The target is Chitin-binding type-2 domain-containing protein, from Ixodidae.
Target sequence: MLLYATLIFVGLLGLEPAQGVGNCPRRWGMYADEANCGKFYNCVDGKSFPFDCPEGLAYNERRGVCDWPDLVERCDAEAYLGFQCPEPTAYELQDFVNPPYAHPRDCAKHFVCVSTYYGKRLPRLLSCDEGTVFNPSTRTCDEPVNVPGCENYYGAQENPFNKGQTLRRQGR
Starting binder, a nanobody: QVQLVETGGGLVQPGGSLRLSCTASGFISSIKYGTWYRQAPGKQRELVAVILIRSGLSNYTDSVRGRFTISRDNTKNMVYLQMNSLKPEDTAVYYCNVDTNDSWGQGTQVTVSS

Modelled complex:
Amino acid sequence: MLLYATLIFVGLLGLEPAQGVGNCPRRWGMYADEANCGKFYNCVDGKSFPFDCPEGLAYNERRGVCDWPDLVERCDAEAYLGFQCPEPTAYELQDFVNPPYAHPRDCAKHFVCVSTYYGKRLPRLLSCDEGTVFNPSTRTCDEPVNVPGCENYYGAQENPFNKGQTLRRQGR
Amino acid sequence: QVQLVETGGGLVQPGGSLRLSCTASGFISSIKYGTWYRQAPGKQRELVAVILIRSGLSNYTDSVRGRFTISRDNTKNMVYLQMNSLKPEDTAVYYCNVDTNDSWGQGTQVTVSS
């Protein structure tokens, strides 16, 4: 009963319990971070590899993709994006089914608001196509020259070779 | 179910570079992530890097972060490992794999010595 316990004690001093590092609830799979909607982990044989979704997206565990925050269970889209959708005015609704809103700090970004089945509107963060910025007067993405305060968003015009990349849109 | 072939290993001096290639074949239509492992003599096989096939997002173990880059070409069903600033400690047989696949290729030997 006796000396057998002593041998186990010596053996245990030489062994650490093998615990997976990080947030692996199972040895394999992809799992959302509990605190941050935009983070997830790939667990490979118990080892956790953290990842971030692209800006404005949240990890949808059920679908296995980065998705709109309003579609992610347990993600508070308003808190995560830092934007609360205002009630649209009657004037706005004459021109827009769903009026977009300028991002307060980034010329190239804007919010659209989507309705839930219970009537609340939740935000989605969008980016304008490269080379354009959001025009709050027209509520569309537009050339920077047309948007006061955003004219130089893509940098100075001092280098003519930077205007428009010479991207070859070749299939290969 | 997935067959893996690793190529691109060789002998290099410390500070040198190599690019490893991994070709996957078989039931590859639902692969979610690619991995690189390595096994040094007398040691267990260890993870090195992971890439999410659909998004292209990658991550690394601390011992290789900043020196190695995992990438993929989905049109060719290939995964790559660009290894820069190689150290003698990187000497190992390198293996790629995908998802939870339990078949291994022959691996490719990387030897870093002066």
Every structure here is computed, and every outcome is a prediction read from how the modelled interface scores, not a laboratory measurement.

Take the starting design as the baseline and count residues sequentially along each chain. Leu52 sits in CDR2, the binder's second variable loop. What happens with the substitution Leu52→Gln, which swaps a greasy side chain for a polar one?

Result: the mutant ranks far worse in the prediction, so the baseline stays. Leu52 rests against the target's Phe40, Asn42 and Phe51. With Gln52, the model gives no placement that can be trusted. A likely reason is that a polar amide is a poor partner for two aromatic rings.

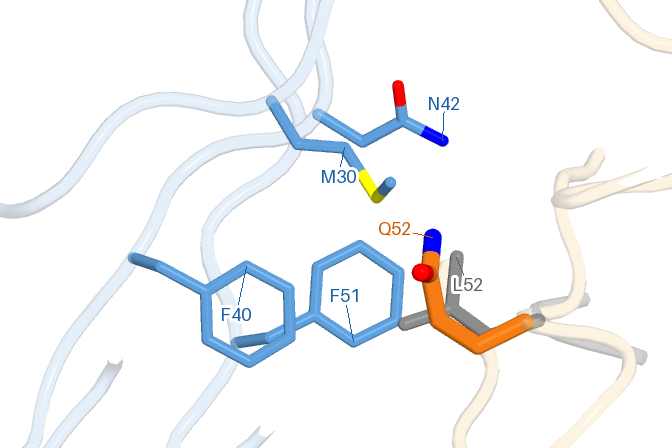
Close-up of Leu52→Gln with the target's Met30, Phe40, Asn42 and Phe51; the old side chain is gray, the new one orange and the target's residues blue. Only one of the repeated predictions is pictured each time, with dashes for its possible hydrogen bonds; a bond that most other predictions lack is treated as absent in the text.

Leu57 lies further along CDR2. How does the substitution Leu57→Ile fare, given that the two side chains have the same size and are equally nonpolar?

Result: it comes out far behind in the prediction, and the baseline is unchanged. Leu57 touches the target's Phe51, while the pose with Ile57 is too uncertain to read contacts from. Size and polarity are matched, so neither accounts for the drop, and the contacts don't explain it either.

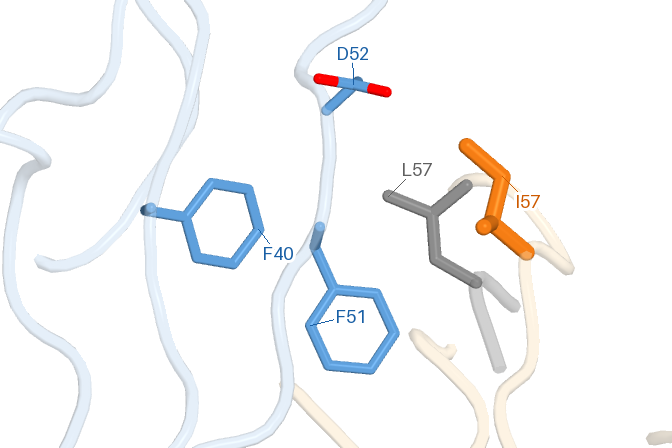
Close-up of Leu57→Ile with the target's Phe40, Phe51 and Asp52.

Thr100 is in CDR3, the third variable loop. Does the substitution Thr100→Phe, from a small polar side chain to a large aromatic one, help or hurt?

Result: this mutant ranks worse in the prediction, though not by the widest of margins, and is not carried forward. Thr100 sits against the target's Trp28. Phe100 might seem a natural mate for another aromatic residue, yet the model finds no dependable pose for it. Its bulk may simply be too much for this spot.

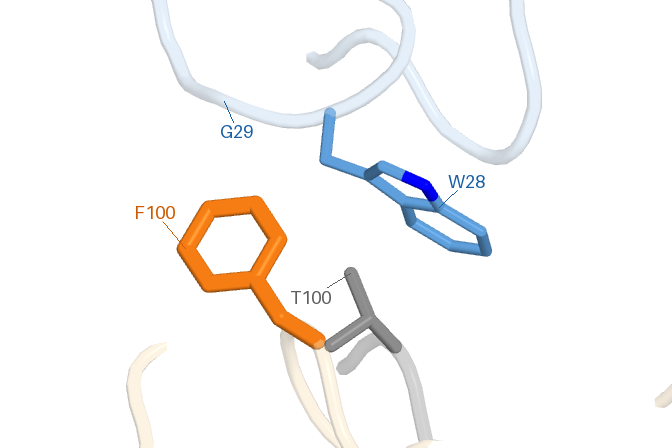
Close-up of Thr100→Phe with the target's Trp28 and Gly29.

Asn59 sits near the end of CDR2. What does the substitution Asn59→Leu do, trading a polar side chain for a nonpolar one of similar size?

Result: far worse is the predicted ranking, and the baseline holds. The Asn59 side chain does two jobs: it lies against the target's Phe49 and Phe51, and it hydrogen-bonds to the backbone of the target's Pro50. Leu59 has no reliable pose. Its side chain cannot form a hydrogen bond, which probably matters here.

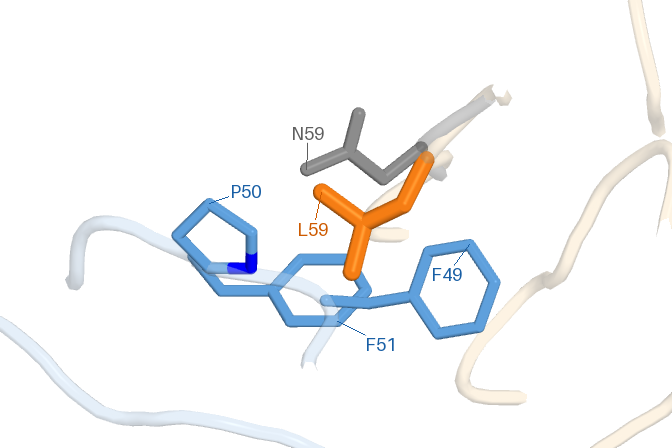
Close-up of Asn59→Leu, the variant laid onto the earlier design's pose, with the target's Phe49, Pro50 and Phe51.

Back to Leu52 in CDR2. If the side chain stays nonpolar but grows into an aromatic ring, as in the substitution Leu52→Phe, where does the mutant rank?

Result: far lower than the baseline, by prediction, so Leu52 remains. The original residue contacts the target's Phe40, Asn42 and Phe51; for Phe52 the model commits to no clear arrangement. Since this side chain is still nonpolar, its larger size is the more likely problem.

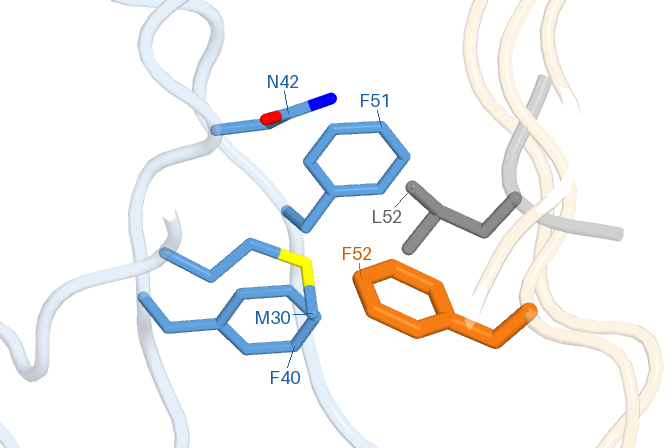
Close-up of Leu52→Phe with the target's Met30, Phe40, Asn42 and Phe51.

Thr100 in CDR3 can also be made smaller. What follows from the substitution Thr100→Ala, which leaves only a methyl group?

Result: the mutant ranks better in the prediction and becomes the new baseline, so Ala100 is carried forward. Ala100 keeps the contact with the target's Trp28. Elsewhere, the binder's Arg54, in CDR2, now reaches the target's Val65. A small nonpolar group may suit the face of Trp28 better than Thr's polar one.

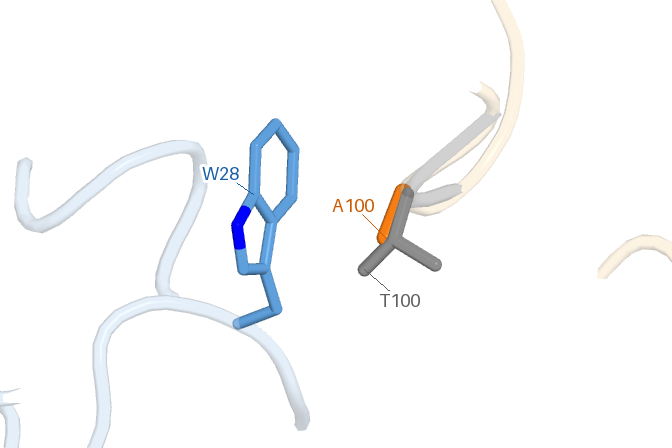
Close-up of Thr100→Ala with the target's Trp28, the old binder laid onto the new pose.

Three substitutions now come together: Ser30→Asn in CDR1, Ile53→Val in CDR2 and Ala100→Thr in CDR3, the last restoring the starting residue. How does this mutant compare?

Result: it comes out behind in the prediction, and the baseline keeps Ser30, Ile53 and Ala100. Positions 30 and 53 have no steady contact with the target before or after. Thr100 still touches Trp28, as Ala100 does, so the contacts don't explain the drop. The return of Thr100 fits the earlier comparison at that position, but with three changes at once the cause can't be assigned.

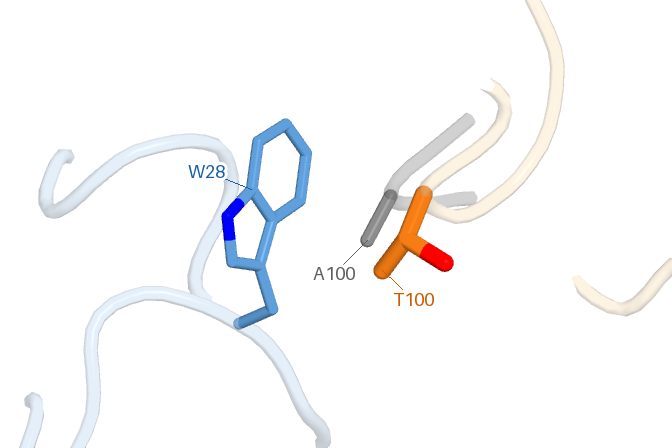
Close-up of Ala100→Thr with the target's Trp28.

What if position 100 in CDR3 loses its side chain altogether, through the substitution Ala100→Gly?

Result: a worse predicted ranking, and Ala100 stays. Ala100 rests on the target's Trp28, whereas Gly100 makes only a marginal contact with it. The missing methyl group is the plausible reason: there is less nonpolar surface to offer the ring.

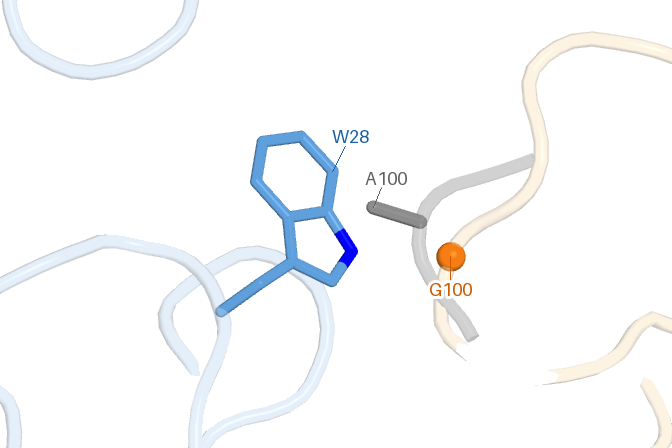
Close-up of Ala100→Gly with the target's Trp28.

Thr35 is in CDR1, the first variable loop. How does the interface take the substitution Thr35→Lys, which brings in a long, positively charged side chain?

Result: the mutant ranks far lower in the prediction, leaving the baseline as it was. Thr35 touches the target's Val44, a nonpolar residue. No trustworthy pose emerges with Lys35. A charged group is probably unwelcome beside Val44, and Lys is also much larger than Thr.

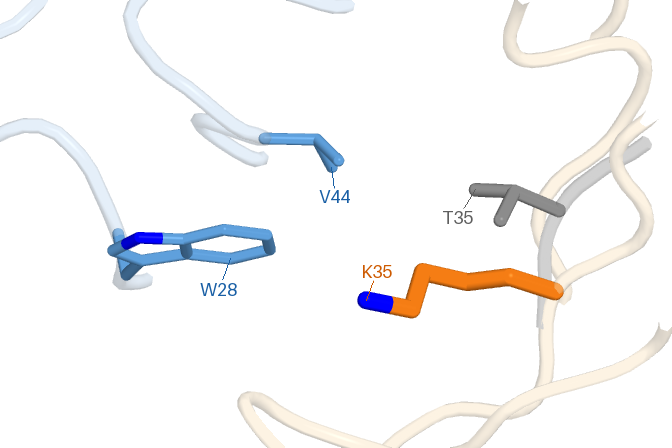
Close-up of Thr35→Lys with the target's Trp28 and Val44.

Asn59 in CDR2 returns, this time with a near match in size. What is the effect of the substitution Asn59→Asp, which turns a neutral amide into a negative charge?

Result: again the baseline stands, since the mutant is predicted to rank far worse. Asn59 lies against the target's Phe49 and Phe51 and hydrogen-bonds to the backbone of Pro50. The model can't place Asp59 with confidence. With size nearly constant, the new charge is the likeliest culprit.

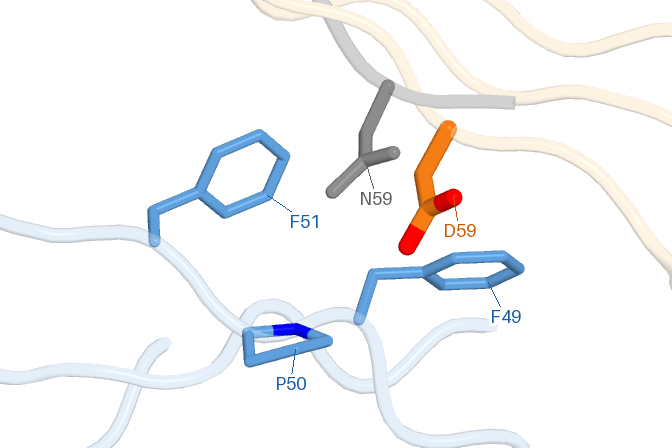
Close-up of Asn59→Asp with the target's Phe49, Pro50 and Phe51.

At position 57 in CDR2, what comes of the substitution Leu57→Met, which keeps the side chain nonpolar but makes it longer and more flexible?

Result: it comes out ahead in the prediction, and Met57 joins Ala100 in the new baseline. Leu57 touches only the target's Phe51, while Met57 touches both Phe40 and Phe51. The extra length plausibly lets one side chain serve two aromatic neighbours.

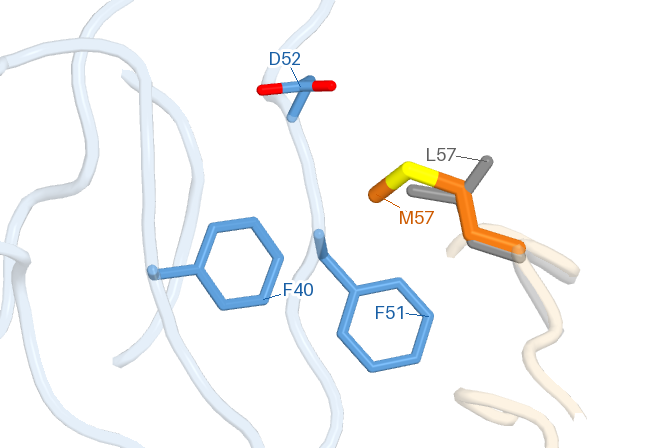
Close-up of Leu57→Met with the target's Phe40, Phe51 and Asp52.

The next mutant combines Tyr33→Asn in CDR1 with Leu52→Ile and Arg54→Lys in CDR2. Where do these three substitutions, taken as a set, leave the design?

Result: the set ranks better in the prediction, and all three substitutions enter the baseline. Tyr33 lies against the target's Asn42 and Val44; Asn33 instead hydrogen-bonds to Asn42. Ile52 keeps Leu52's contacts with Met30, Phe40 and Phe51 but gives up Asn42. Lys54, like Arg54, only grazes Val65.

Other binder residues shift too. Tyr37 gains a hydrogen bond to the target's Asp45, Val50 gains contact with Val44 and Thr61 with Lys47, while Thr35 lets go of Val44. The new polar contacts may help, but nothing here separates the three substitutions, so none earns the credit alone.

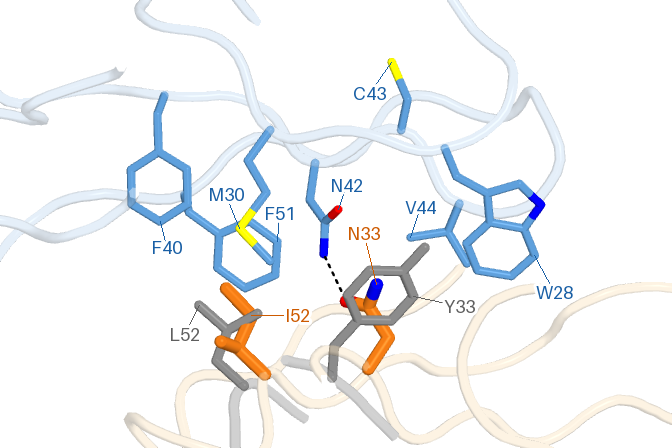
Close-up of Leu52→Ile and Tyr33→Asn with the target's Trp28, Met30, Phe40, Asn42, Cys43, Val44 and Phe51.

Another trio follows: Ile52→Tyr in CDR2, with Asp99→Asn and Ala100→Val in CDR3. What do these substitutions do together?

Result: the mutant falls far behind in the prediction, and the baseline is kept. Ile52 touches the target's Met30, Phe40 and Phe51, Ala100 sits on Trp28, and Asp99 only skims Trp28. None of the three replacements has a pose worth trusting. Tyr52 is a large ring where Phe52 also ranks far worse, so size may be part of the story, but the shares can't be divided.

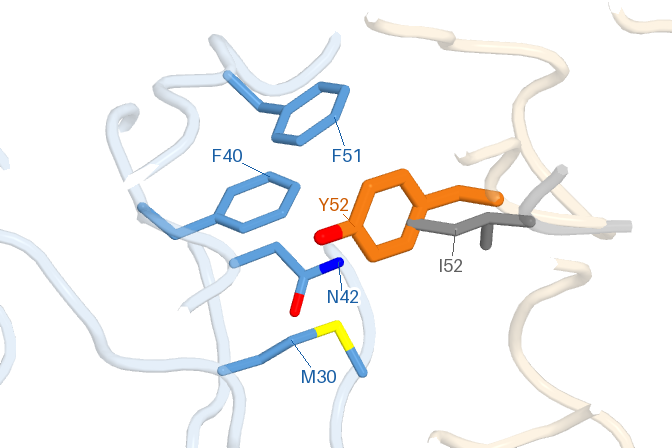
Close-up of Ile52→Tyr with the target's Met30, Phe40, Asn42 and Phe51.

Could position 59 in CDR2 take an aromatic ring among the target's own rings, through the substitution Asn59→Phe?

Result: the predicted ranking is far worse, so Asn59 is retained. It touches the target's Phe49 and Phe51 and hydrogen-bonds to the backbone of Pro50. Phe59 yields no settled pose. Like Leu, its side chain has no means of making that hydrogen bond, which is a reasonable explanation.

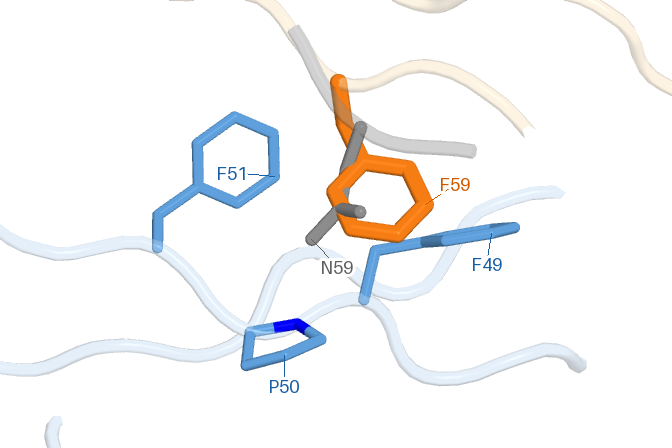
Close-up of Asn59→Phe with the target's Phe49, Pro50 and Phe51.

Val50 opens CDR2. What does the substitution Val50→Trp bring, replacing a compact nonpolar side chain with the largest aromatic one?

Result: it ranks far lower than the baseline in the prediction and is dropped. Val50 nestles against the target's Val44 and Phe49, and the model offers no convincing position for Trp50. Both side chains are largely nonpolar, so the great increase in size is the probable obstacle.

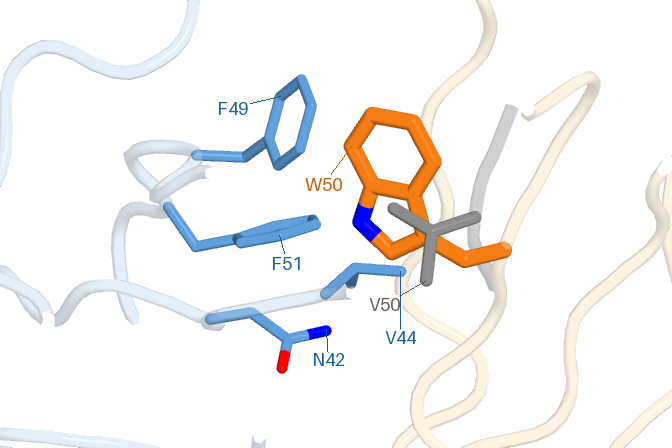
Close-up of Val50→Trp with the target's Asn42, Val44, Phe49 and Phe51.

The overall best is therefore the baseline carrying Asn33, Ile52, Lys54, Met57 and Ala100, which is predicted to rank far better than the starting design.
Final design: QVQLVETGGGLVQPGGSLRLSCTASGFISSIKNGTWYRQAPGKQRELVAVIIIKSGMSNYTDSVRGRFTISRDNTKNMVYLQMNSLKPEDTAVYYCNVDANDSWGQGTQVTVSS

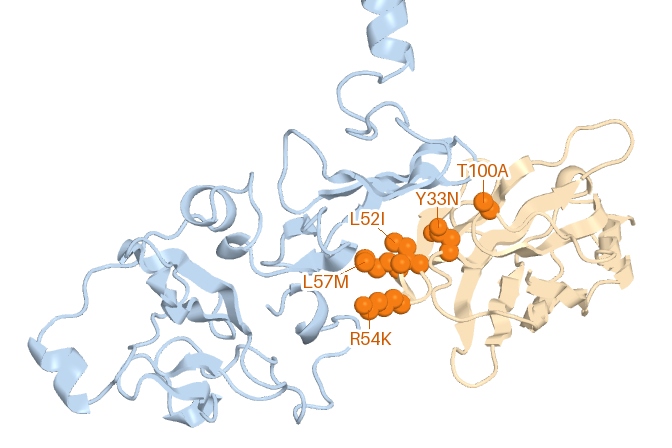
The whole final complex, with the target in pale blue, the binder in pale orange and the side chains that differ from the start as orange spheres.

What does this target want from a binder? The predictions favor a CDR2 that covers the target's nonpolar patch of Met30, Phe40, Phe49 and Phe51 with side chains of moderate size. Position 52 suits Leu or Ile, though Ile is seen only alongside other substitutions; polar Gln and the bulky ring of Phe are best avoided, and Tyr looks doubtful. Position 50 favors compact Val over Trp. Position 57 favors Met, then Leu, with Ile far behind for reasons the contacts leave open.

Position 59 calls for Asn, which combines contact with the rings and a hydrogen bond to the backbone of Pro50. Leu, Phe and Asp all rank far worse, so neither a nonpolar replacement nor a charged one is favored.

In CDR3, position 100 wants the small methyl of Ala against Trp28. Gly offers too little, Phe probably too much, and Thr ranks lower; Val is tested only in company. In CDR1, Lys at position 35 is to be avoided, while Asn33, with its hydrogen bond to Asn42, belongs to a favorable set without proven credit of its own. Lys54 shares that doubt.

Leu47, Tyr37 and Thr61 in the framework also meet the target, at Val44 and Phe49, at Asp45, and at Lys47 and Phe49 respectively. No substitution tests them, so keeping them is the cautious choice. Whether any of these designs really binds remains unknown.